# Designing a minibinder for a Methylococcus adhesin domain

The target is the auto-transporter adhesin head GIN domain-containing protein from Methylococcus sp.

Target sequence: MGKMGYQQKFLVFLVMVLIAPSAWSNRCAGRGCNPPAFKDMVPAAGSAVSRGSDFSFTASPNTNPRSIRVMVKGHEVALEIEQRGPIRVRGKLPSDILGAYARVNITGSSSQSSCVGNGGWLLKIGD

Starting binder sequence: DSINDARMALAEVLDKMLRELRRERRMLRRRIRRAGGRSRRLRRELRDTIDDIRFVEALKAPVMAALNQ

Folding the sequences together gives this model.
């Protein structure tokens, strides 16, 4: 009678799930941090766009502008950052994207701490 | 009210994206099988598509939680 019961396997699975979420939160660089947030994405999520198309977004005021990085399909995108009010960030999608969708992945650090924020959205690559 | 209407509209956009991404995943799996599993480019694109599905699922979860309040 060496078989583990369903309840024992289920309990081990639940414990692993609970532990994994705490490891996942390390991206925020600690408790009580106010991570950068990103909004006002243009074009809107799910919009059909061409390769090489412009995109833009707003970074929250607690973002260190020099820390902002954008990755699309493994390519780091060159950014134009305007700070005359809100922090507005502009870039271009790579011209050699493969696939039906491209995700714009945003990272940035707080100007007040080492706290890291993540954001992003998906654009449909049309033809 | 109008906030919940906006949440519903967003949920519909995310659902459409998931259907399209899942269709792309199926197509990539078929193409990889036809190539005998030998295309590293198709495998990379499949991995990207799976990651995009997970990304959209993670965006959808809080929208659905807010609608269920």
């Amino acid at each position: 009678m060496g078989k583990m019961g369903y309840q024992q396997k289920f309990l081990v699975f639940l414990v692993m799930v609970l532990i994994a979420p705490s490891a996942w939160s390390n991206r925020c660089a600690g408790r009580g941090c106010n991570p950068p947030a990103f909004k006002d994405m243009v074009p809107a999520a799910g919009s059909a766009v061409s390769r090489g198309s412009d995109f833009s977004f707003t970074a929250s005021p607690n973002t260190n502008p020099r820390s902002i990085r954008v990755m699309v399909k493994g390519h780091e995108v060159a950014l134009e950052i305007e700070q005359r009010g809100p922090i507005r960030v502009r870039g271009k999608l790579p011209s050699d994207i493969l696939g039906a969708y491209a995700r714009v992945n945003i990272t940035g650090s707080s100007s007040q701490s080492s706290c890291v924020g993540n954001g992003g959205w998906l654009l449909k690559i049309g033809d | 009210d109008s906030i919940n209407d906006a949440r519903m509209a967003l949920a519909e956009v995310l659902d459409k994206m998931l259907r399209e991404l899942r269709r792309e995943r199926r197509m990539l799996r078929r193409r990889i099988r036809r190539a005998g599993g030998r295309s590293r480019r198709l495998r990379r694109e499949l991995r990207d598509t799976i990651d995009d599905i997970r990304f959209v699922e993670a965006l959808k979860a809080p929208v659905m939680a807010a609608l269920n309040q």

Every structure and binding effect described here is predicted by computer rather than measured.

## Contacts with the target's strands and loops

The first candidate swaps binder Glu24 to Met and Phe55 to Trp. Glu24, on helix 1, grazes target Ala100, while Phe55, on helix 2, rests against target Arg103, Trp121 and Leu122. Is predicted binding worse than for the starting design, the current lead?

Result: Yes, far worse, and both swaps are dropped. No reliable pose emerges. Tryptophan may be too bulky for the phenylalanine's site, though Met24 could also be responsible.

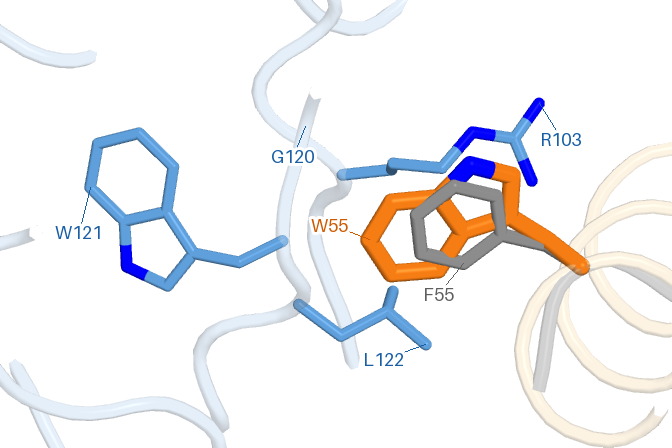
Phe55 to Trp, overlaid on the earlier pose near target Arg103, Trp121 and Leu122, with the old side chain gray, the new one orange and target residues blue. In every panel, a dashed line is a polar contact in that particular model; the discussion ignores those that don't recur across predictions.

The next candidate changes Glu24 to Ile and Glu45 to Phe, replacing a helix 2 salt bridge to target Lys73. Is it predicted to bind more strongly, more weakly or the same?

Result: Much more weakly, so the lead stands. Ile24 still grazes target Ala100, and Phe45 only brushes target Gly99. The binder shifts: its Asp52 pairs with target Lys73 and its Val56 meets target Leu122, but contacts with target Leu98 and Arg103 are lost. Two acidic groups seem to have been traded for little hydrophobic packing.

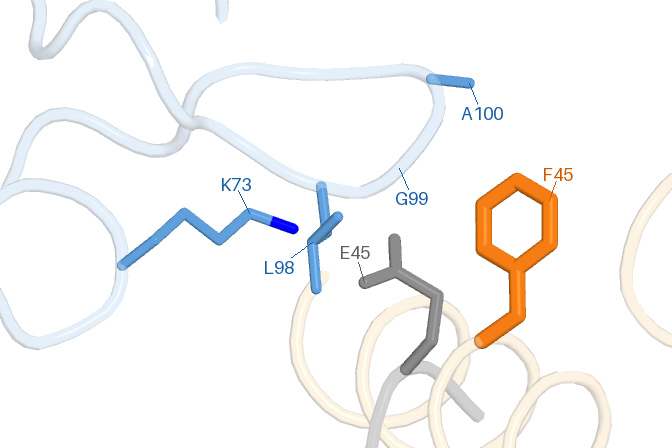
Glu45 to Phe, with target Lys73, Leu98, Gly99 and Ala100.

On helix 2, Asp51 makes a backbone hydrogen bond to target Arg103, and Asp52 forms a salt bridge with that arginine while touching target Leu122. Does swapping Asp51 to Tyr and Asp52 to Leu hurt predicted binding?

Result: Yes, it suffers badly, and neither swap is kept. The complex has no dependable pose. Removing two negative charges beside an arginine is a plausible cause.

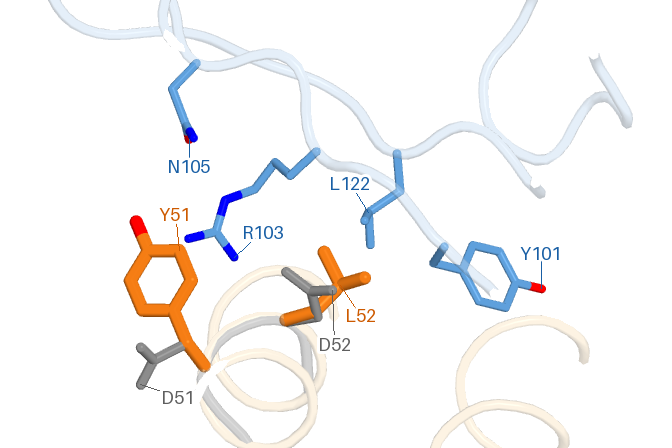
Asp51 to Tyr and Asp52 to Leu, overlaid on the earlier pose near target Tyr101, Arg103 and Leu122.

## The helix ends and the Arg103 side

Neither Ala6 nor Glu12, both on helix 1, touches the target consistently. Do Ala6 to Arg and Glu12 to Ala leave predicted affinity unchanged?

Result: No, it increases, and this candidate becomes the current lead. The pose shifts, Arg6 brushes target Leu11, and Ala12 makes no lasting contact. So little contact does not explain the gain.

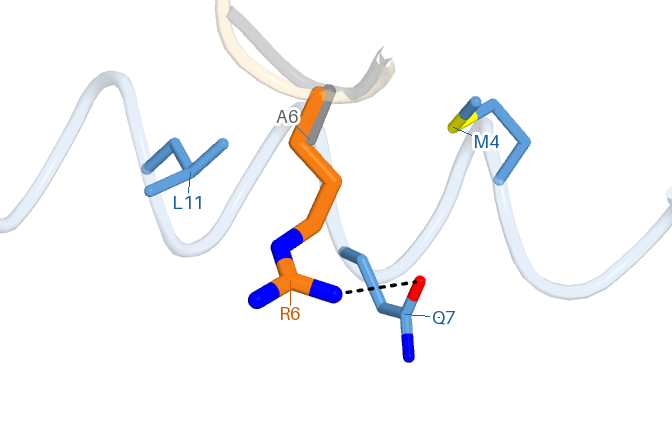
Ala6 to Arg near target Met4, Gln7 and Leu11, with the old binder overlaid on the new pose.

Asp51 has its backbone bond to target Arg103, while Val63, late in helix 2, has no regular partner. Could Asp51 to Tyr with Val63 to Ile boost predicted binding?

Result: No, it likely reduces binding sharply, and the lead is unchanged. In a shifted pose, Tyr51 lies against target Arg103 without the hydrogen bond, and Ile63 stays uninvolved. The ring may be a poor substitute for a small polar group here.

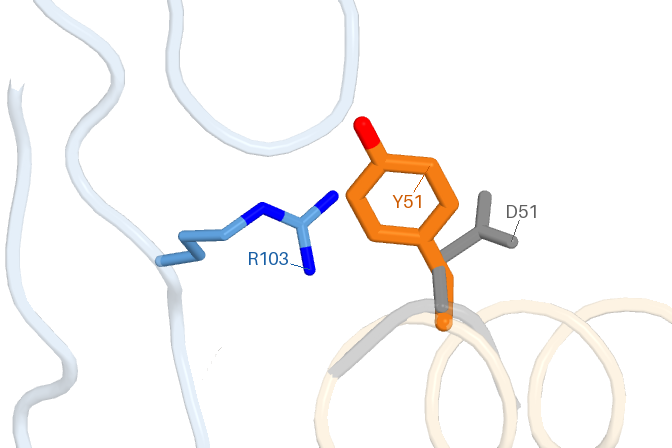
Asp51 to Tyr beside target Arg103.

Binder Arg6 brushes target Leu11, and Pro62 on helix 2 sits against target Ile19. Is the predicted effect of Arg6 to Met with Pro62 to Ile enhancing, neutral or detrimental?

Result: Strongly detrimental, so both are discarded. Met6 meets target Phe10, but Ile62 loses its partner. As the binder moves, Asp48 loses its salt bridge to target Lys73 and Phe55 leaves target Trp121. Proline bends helices, so replacing it may reposition helix 2.

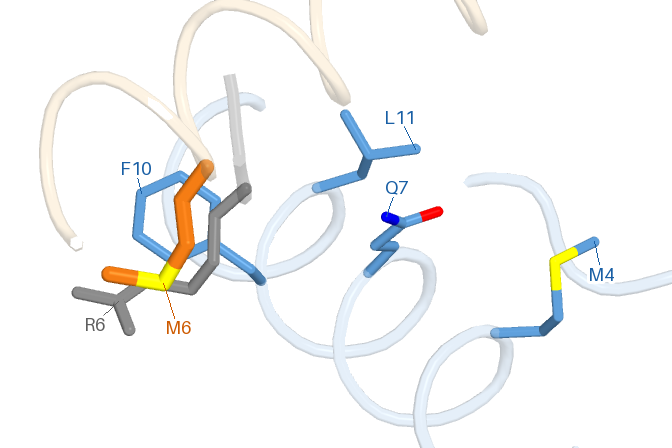
Arg6 to Met, with target Met4, Gln7, Phe10 and Leu11.

Another candidate pairs Ala9 to Glu, at a helix 1 position with no stable contact, with Asp51 to Tyr, at the backbone bond to target Arg103. Is its predicted binding worse than the current lead's?

Result: Yes, much worse, and it is set aside. The pose shifts, Glu9 finds no partner, and Tyr51 again leans on target Arg103. Tyr51 recurs in three poor candidates, which makes it the likely liability, although it is never tested alone.

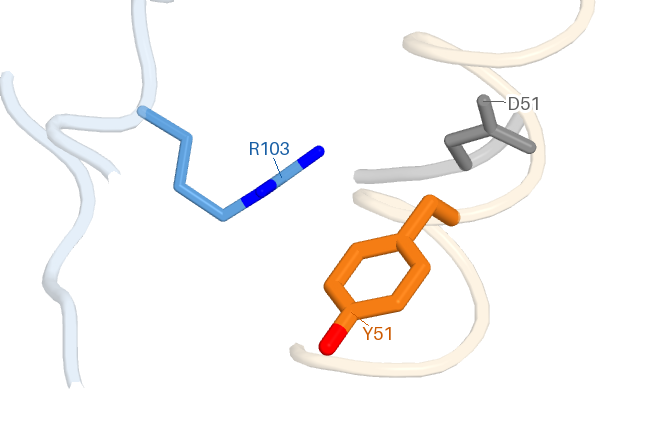
Asp51 to Tyr, shown with target Arg103.

Ile3, near the binder's start, has no consistent contact, while Asp48 on helix 2 touches target Lys73 and forms a salt bridge with it. Do Ile3 to Val and Asp48 to Glu make a stronger, weaker or unchanged predicted binder?

Result: Essentially unchanged, so the lead stays. Val3 remains uninvolved. Glu48 keeps the salt bridge in a shifted pose, while binder Glu45 loses its own. One acidic partner may be enough for this lysine.

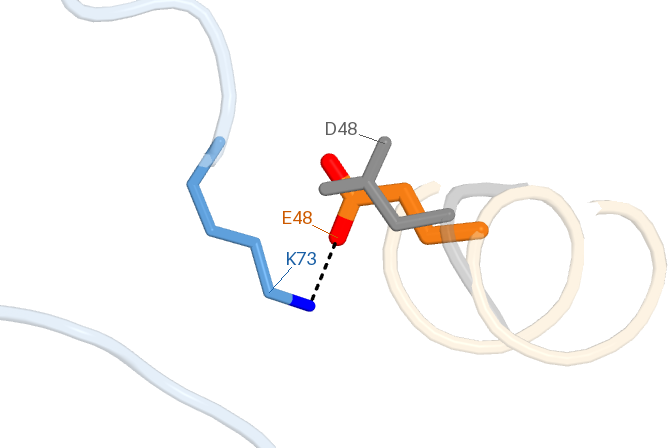
Asp48 to Glu beside target Lys73.

## The face around Trp121 and the Ala100 loop

Binder Phe55 covers target Arg103, Trp121 and Leu122, and one turn along, Leu59 lightly touches target Val15 and Ile19. Do Phe55 to Asn and Leu59 to Phe hurt predicted binding?

Result: Yes, severely, and neither is retained. No convincing pose is found. Small, polar asparagine probably cannot cover the surface the ring does, and a phenylalanine at 59 does not rescue it.

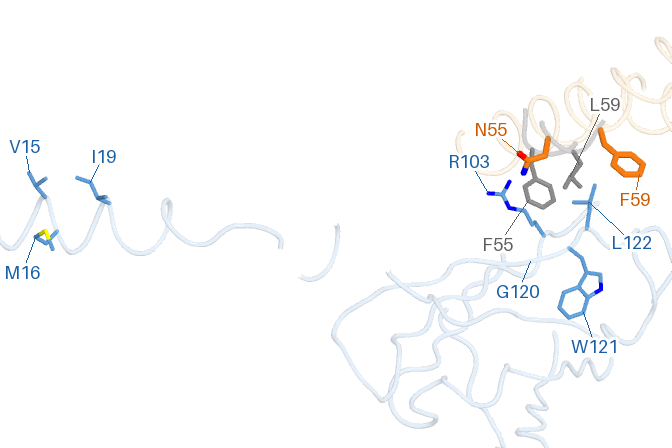
Phe55 to Asn and Leu59 to Phe, with target Val15, Ile19, Arg103, Trp121 and Leu122.

The following candidate swaps Phe55 to Gln at that same patch, and Asp5 to Leu where helix 1 has no steady partner. Is predicted affinity left intact?

Result: No, it drops steeply, and the lead holds. The pose is again unresolved. With Trp, Asn and Gln all appearing in poor candidates, position 55 seems to need both phenylalanine's size and its nonpolar character.

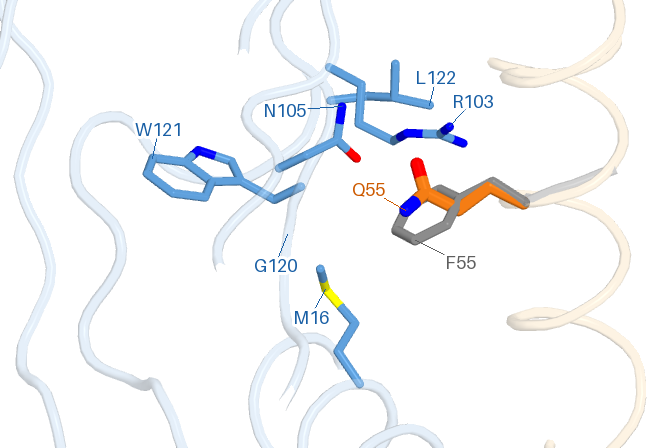
Phe55 to Gln, overlaid on the earlier pose near target Arg103, Trp121 and Leu122.

In the current lead, helix 1 sets Leu10 against target Leu11 and Glu24 against target Ala100. Could Leu10 to Lys with Glu24 to Asp raise predicted affinity?

Result: No, it likely lowers it, and the swaps are dropped. Lys10 loses contact, while Asp24 touches target Gly99 and hydrogen-bonds to the backbone of target Ala100. The shifted binder adds contacts from Arg41 to target Asp96 and from Arg44 to target Gly74, but Phe55 leaves target Trp121. The new contacts apparently cannot repay the lost hydrophobic packing.

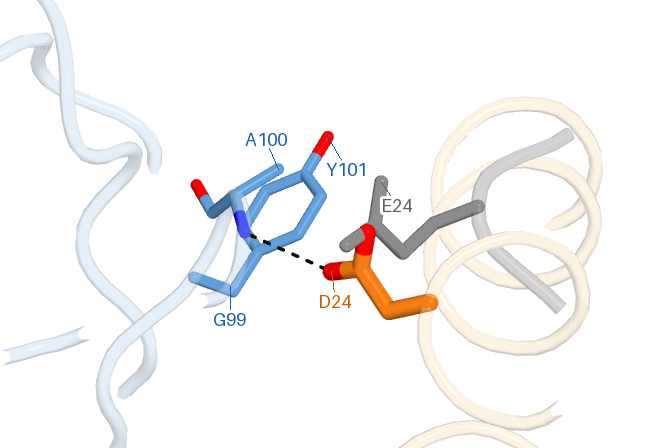
Glu24 to Asp, with target Gly99, Ala100 and Tyr101.

On helix 2, Ala58 grazes target Ile19, and Leu59 grazes target Val15 and Ile19. Are Ala58 to Arg and Leu59 to Lys together predicted to be enhancing, neutral or detrimental?

Result: Enhancing, and this becomes the current lead. The pose shifts, Lys59 brushes target Gly120, and Arg58 sits near the like-charged target Arg103. Those contacts do not account for the improvement.

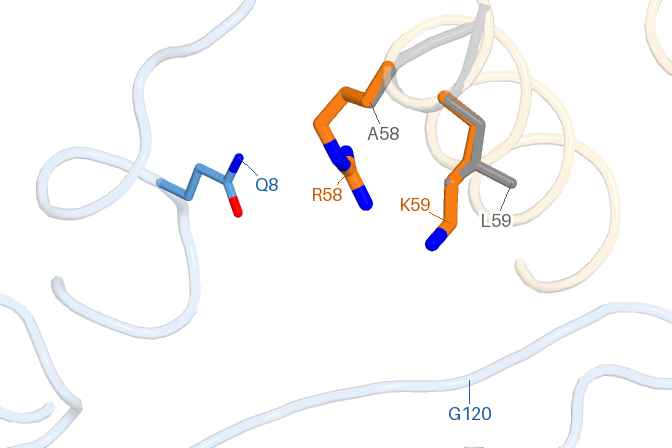
Ala58 to Arg and Leu59 to Lys near target Gln8 and Gly120, with the old binder overlaid on the new pose.

## Around Tyr101 and Leu122

Met17 on helix 1 nestles against target Tyr101 and Leu122, while binder Glu45 pairs with target Lys73 and touches target Leu98. Is a candidate with Met17 to Phe and Glu45 to Asp predicted to bind worse than the current lead?

Result: Yes, far worse, so it is not adopted. Phe17 contacts target Ala45 and Gly46 instead. The shorter Asp45 loses the salt bridge and only skims target Leu98, though binder Asp48 gains packing against target Lys73. A rigid ring may not fit where flexible methionine does.

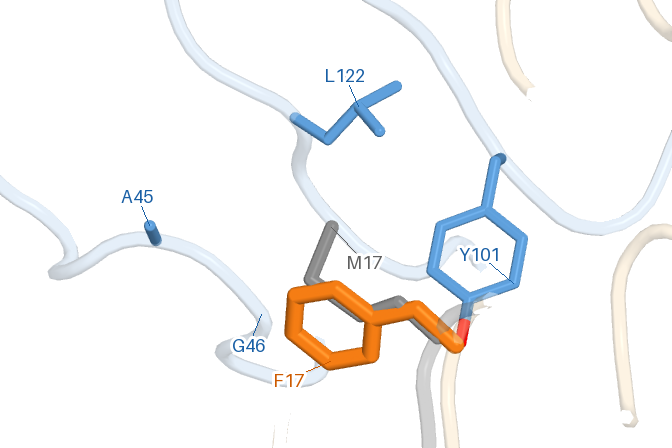
Met17 to Phe, with target Ala45, Gly46, Tyr101 and Leu122.

Binder Asp52 pairs with target Arg103 and touches target Leu122, which binder Val56 just reaches. Do Asp52 to Gln and Val56 to Ile predict stronger binding, weaker binding or no change?

Result: Much weaker binding, and the lead remains. Gln52 hydrogen-bonds to the backbone of target Tyr101 and contacts its side chain region and target Leu122, which Ile56 also presses against. However, the salt bridge disappears, as does binder Asp51's backbone bond. The charge pair probably matters more than the added packing.

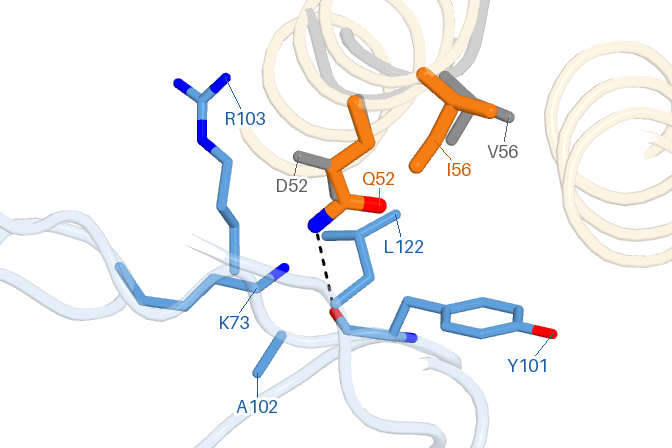
Asp52 to Gln and Val56 to Ile, with target Tyr101, Arg103 and Leu122.

Leu14 on helix 1 has no regular contact, and binder Val56 grazes target Leu122. Do Leu14 to Tyr and Val56 to Ala hurt predicted binding?

Result: No, they help, giving a new current lead. Tyr14 brushes target Ala45, and Ala56 still grazes target Leu122. Binder Glu45's salt bridge and Asp51's backbone bond both vanish, suggesting neither is essential. A smaller residue at 56 may let the helix settle, but the contacts offer no clear explanation.

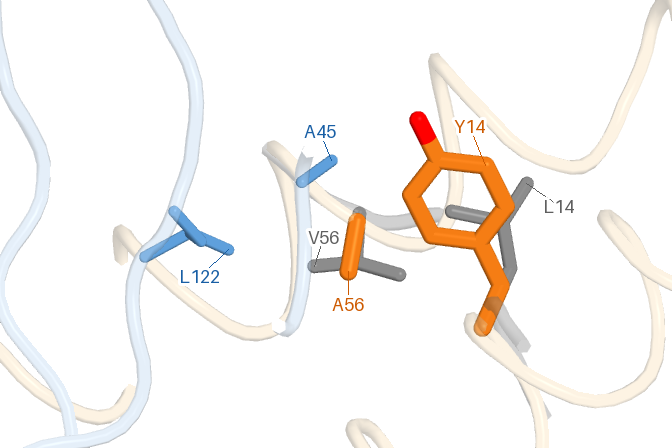
Leu14 to Tyr and Val56 to Ala, with target Ala45 and Leu122.

Binder Glu24 now lies against target Gly99 and Ala100, hydrogen-bonding to the latter's backbone, and binder Asp51 just touches target Arg103. Do Glu24 to Tyr and Asp51 to Gln leave predicted affinity intact?

Result: Yes, it stays about level, and the lead is kept. Tyr24 preserves the packing without the hydrogen bond, Gln51 hydrogen-bonds to target Arg103, and binder Glu45 leaves target Leu98. Gains and losses may cancel, and position 51 appears not to need a charge.

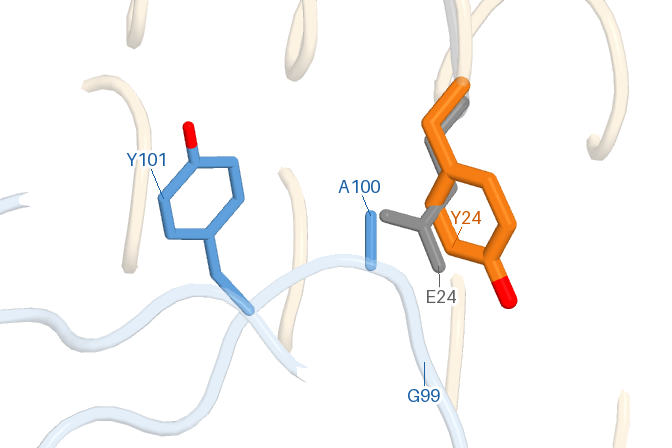
Glu24 to Tyr, with target Gly99, Ala100 and Tyr101.

Glu20 on helix 1 packs against and hydrogen-bonds to target Tyr101, and forms a salt bridge with target Lys124. Binder Lys59 brushes target Gly120. Could Glu20 to Asp with Lys59 to Gln boost predicted binding?

Result: No, it likely stays level, so neither is carried forward. Both new residues keep the old contacts, and binder Asp51 regains its backbone bond. Either acid seems able to serve at position 20.

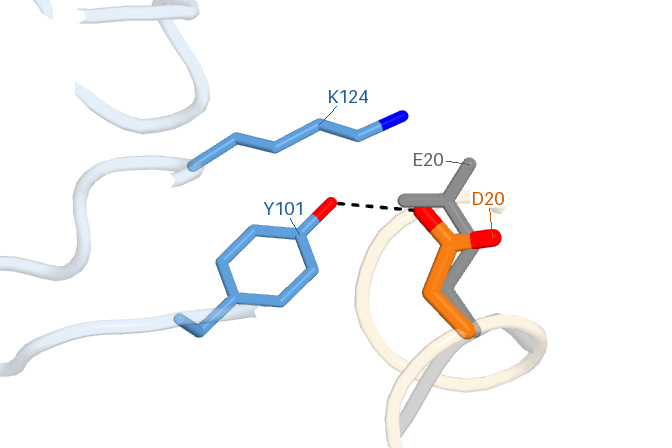
Glu20 to Asp, with target Tyr101 and Lys124.

Val13 on helix 1 skims target Ala45 and Gly46, and binder Glu45 rests on target Leu98. Is the predicted effect of Val13 to Gln with Glu45 to Asn enhancing, neutral or detrimental?

Result: Detrimental, and the lead is retained. Gln13 hydrogen-bonds to the backbone of target Ala45, Asn45 keeps the Leu98 contact, and binder Asp48 gains packing against target Lys73. The contacts do not explain the decline, though burying a polar group can cost more than one hydrogen bond returns.

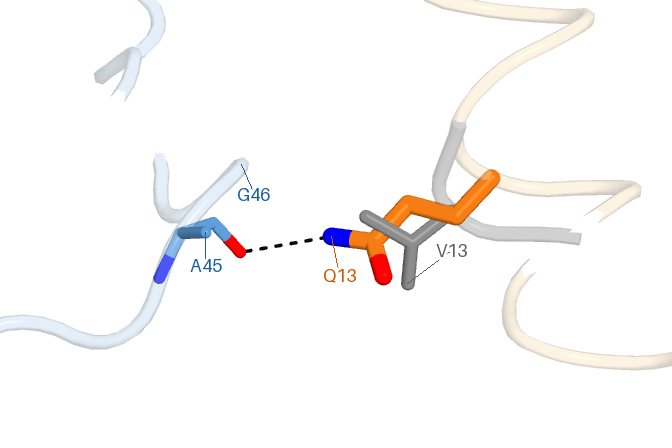
Val13 to Gln, with target Ala45 and Gly46.

## The whole interface

The best design carries Ala6 to Arg, Glu12 to Ala, Leu14 to Tyr, Val56 to Ala, Ala58 to Arg and Leu59 to Lys. It is predicted to bind far better than the start, with a confidently modelled interface.

Final binder sequence: DSINDRRMALAAVYDKMLRELRRERRMLRRRIRRAGGRSRRLRRELRDTIDDIRFAERKKAPVMAALNQ

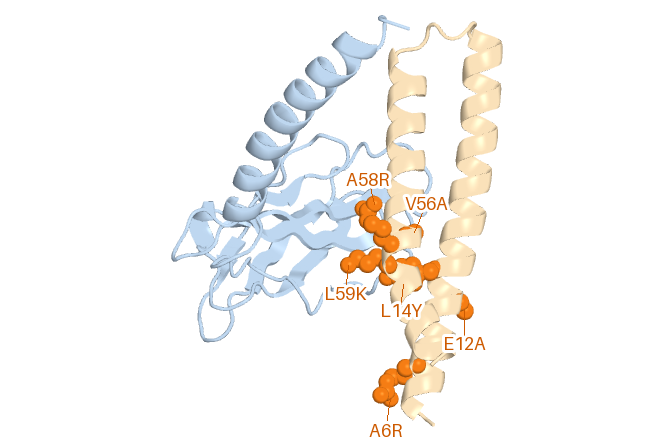
The final complex, with the target pale blue, the binder pale orange and side chains that differ from the start as orange spheres.

The predictions favor a hydrophobic center on the target's strands: binder Phe55 against target Arg103, Gly120, Trp121 and Leu122, flexible Met17 against target Tyr101 and Leu122, and Leu21 against target Tyr101. Around it they favor acids facing the target's positive charges, with Asp52 at target Arg103 and Glu or Asp at position 20 by target Lys124. At the edge, binder Glu24 and Glu45 meet the loop from target Leu98 to Ala100.

The gains come from paired swaps outside this center, so no single swap earns the credit. With the same caution about pairs, the predictions argue against replacing binder Phe55, Glu45 or Pro62, neutralizing Asp52, or putting phenylalanine at 17 or tyrosine at 51.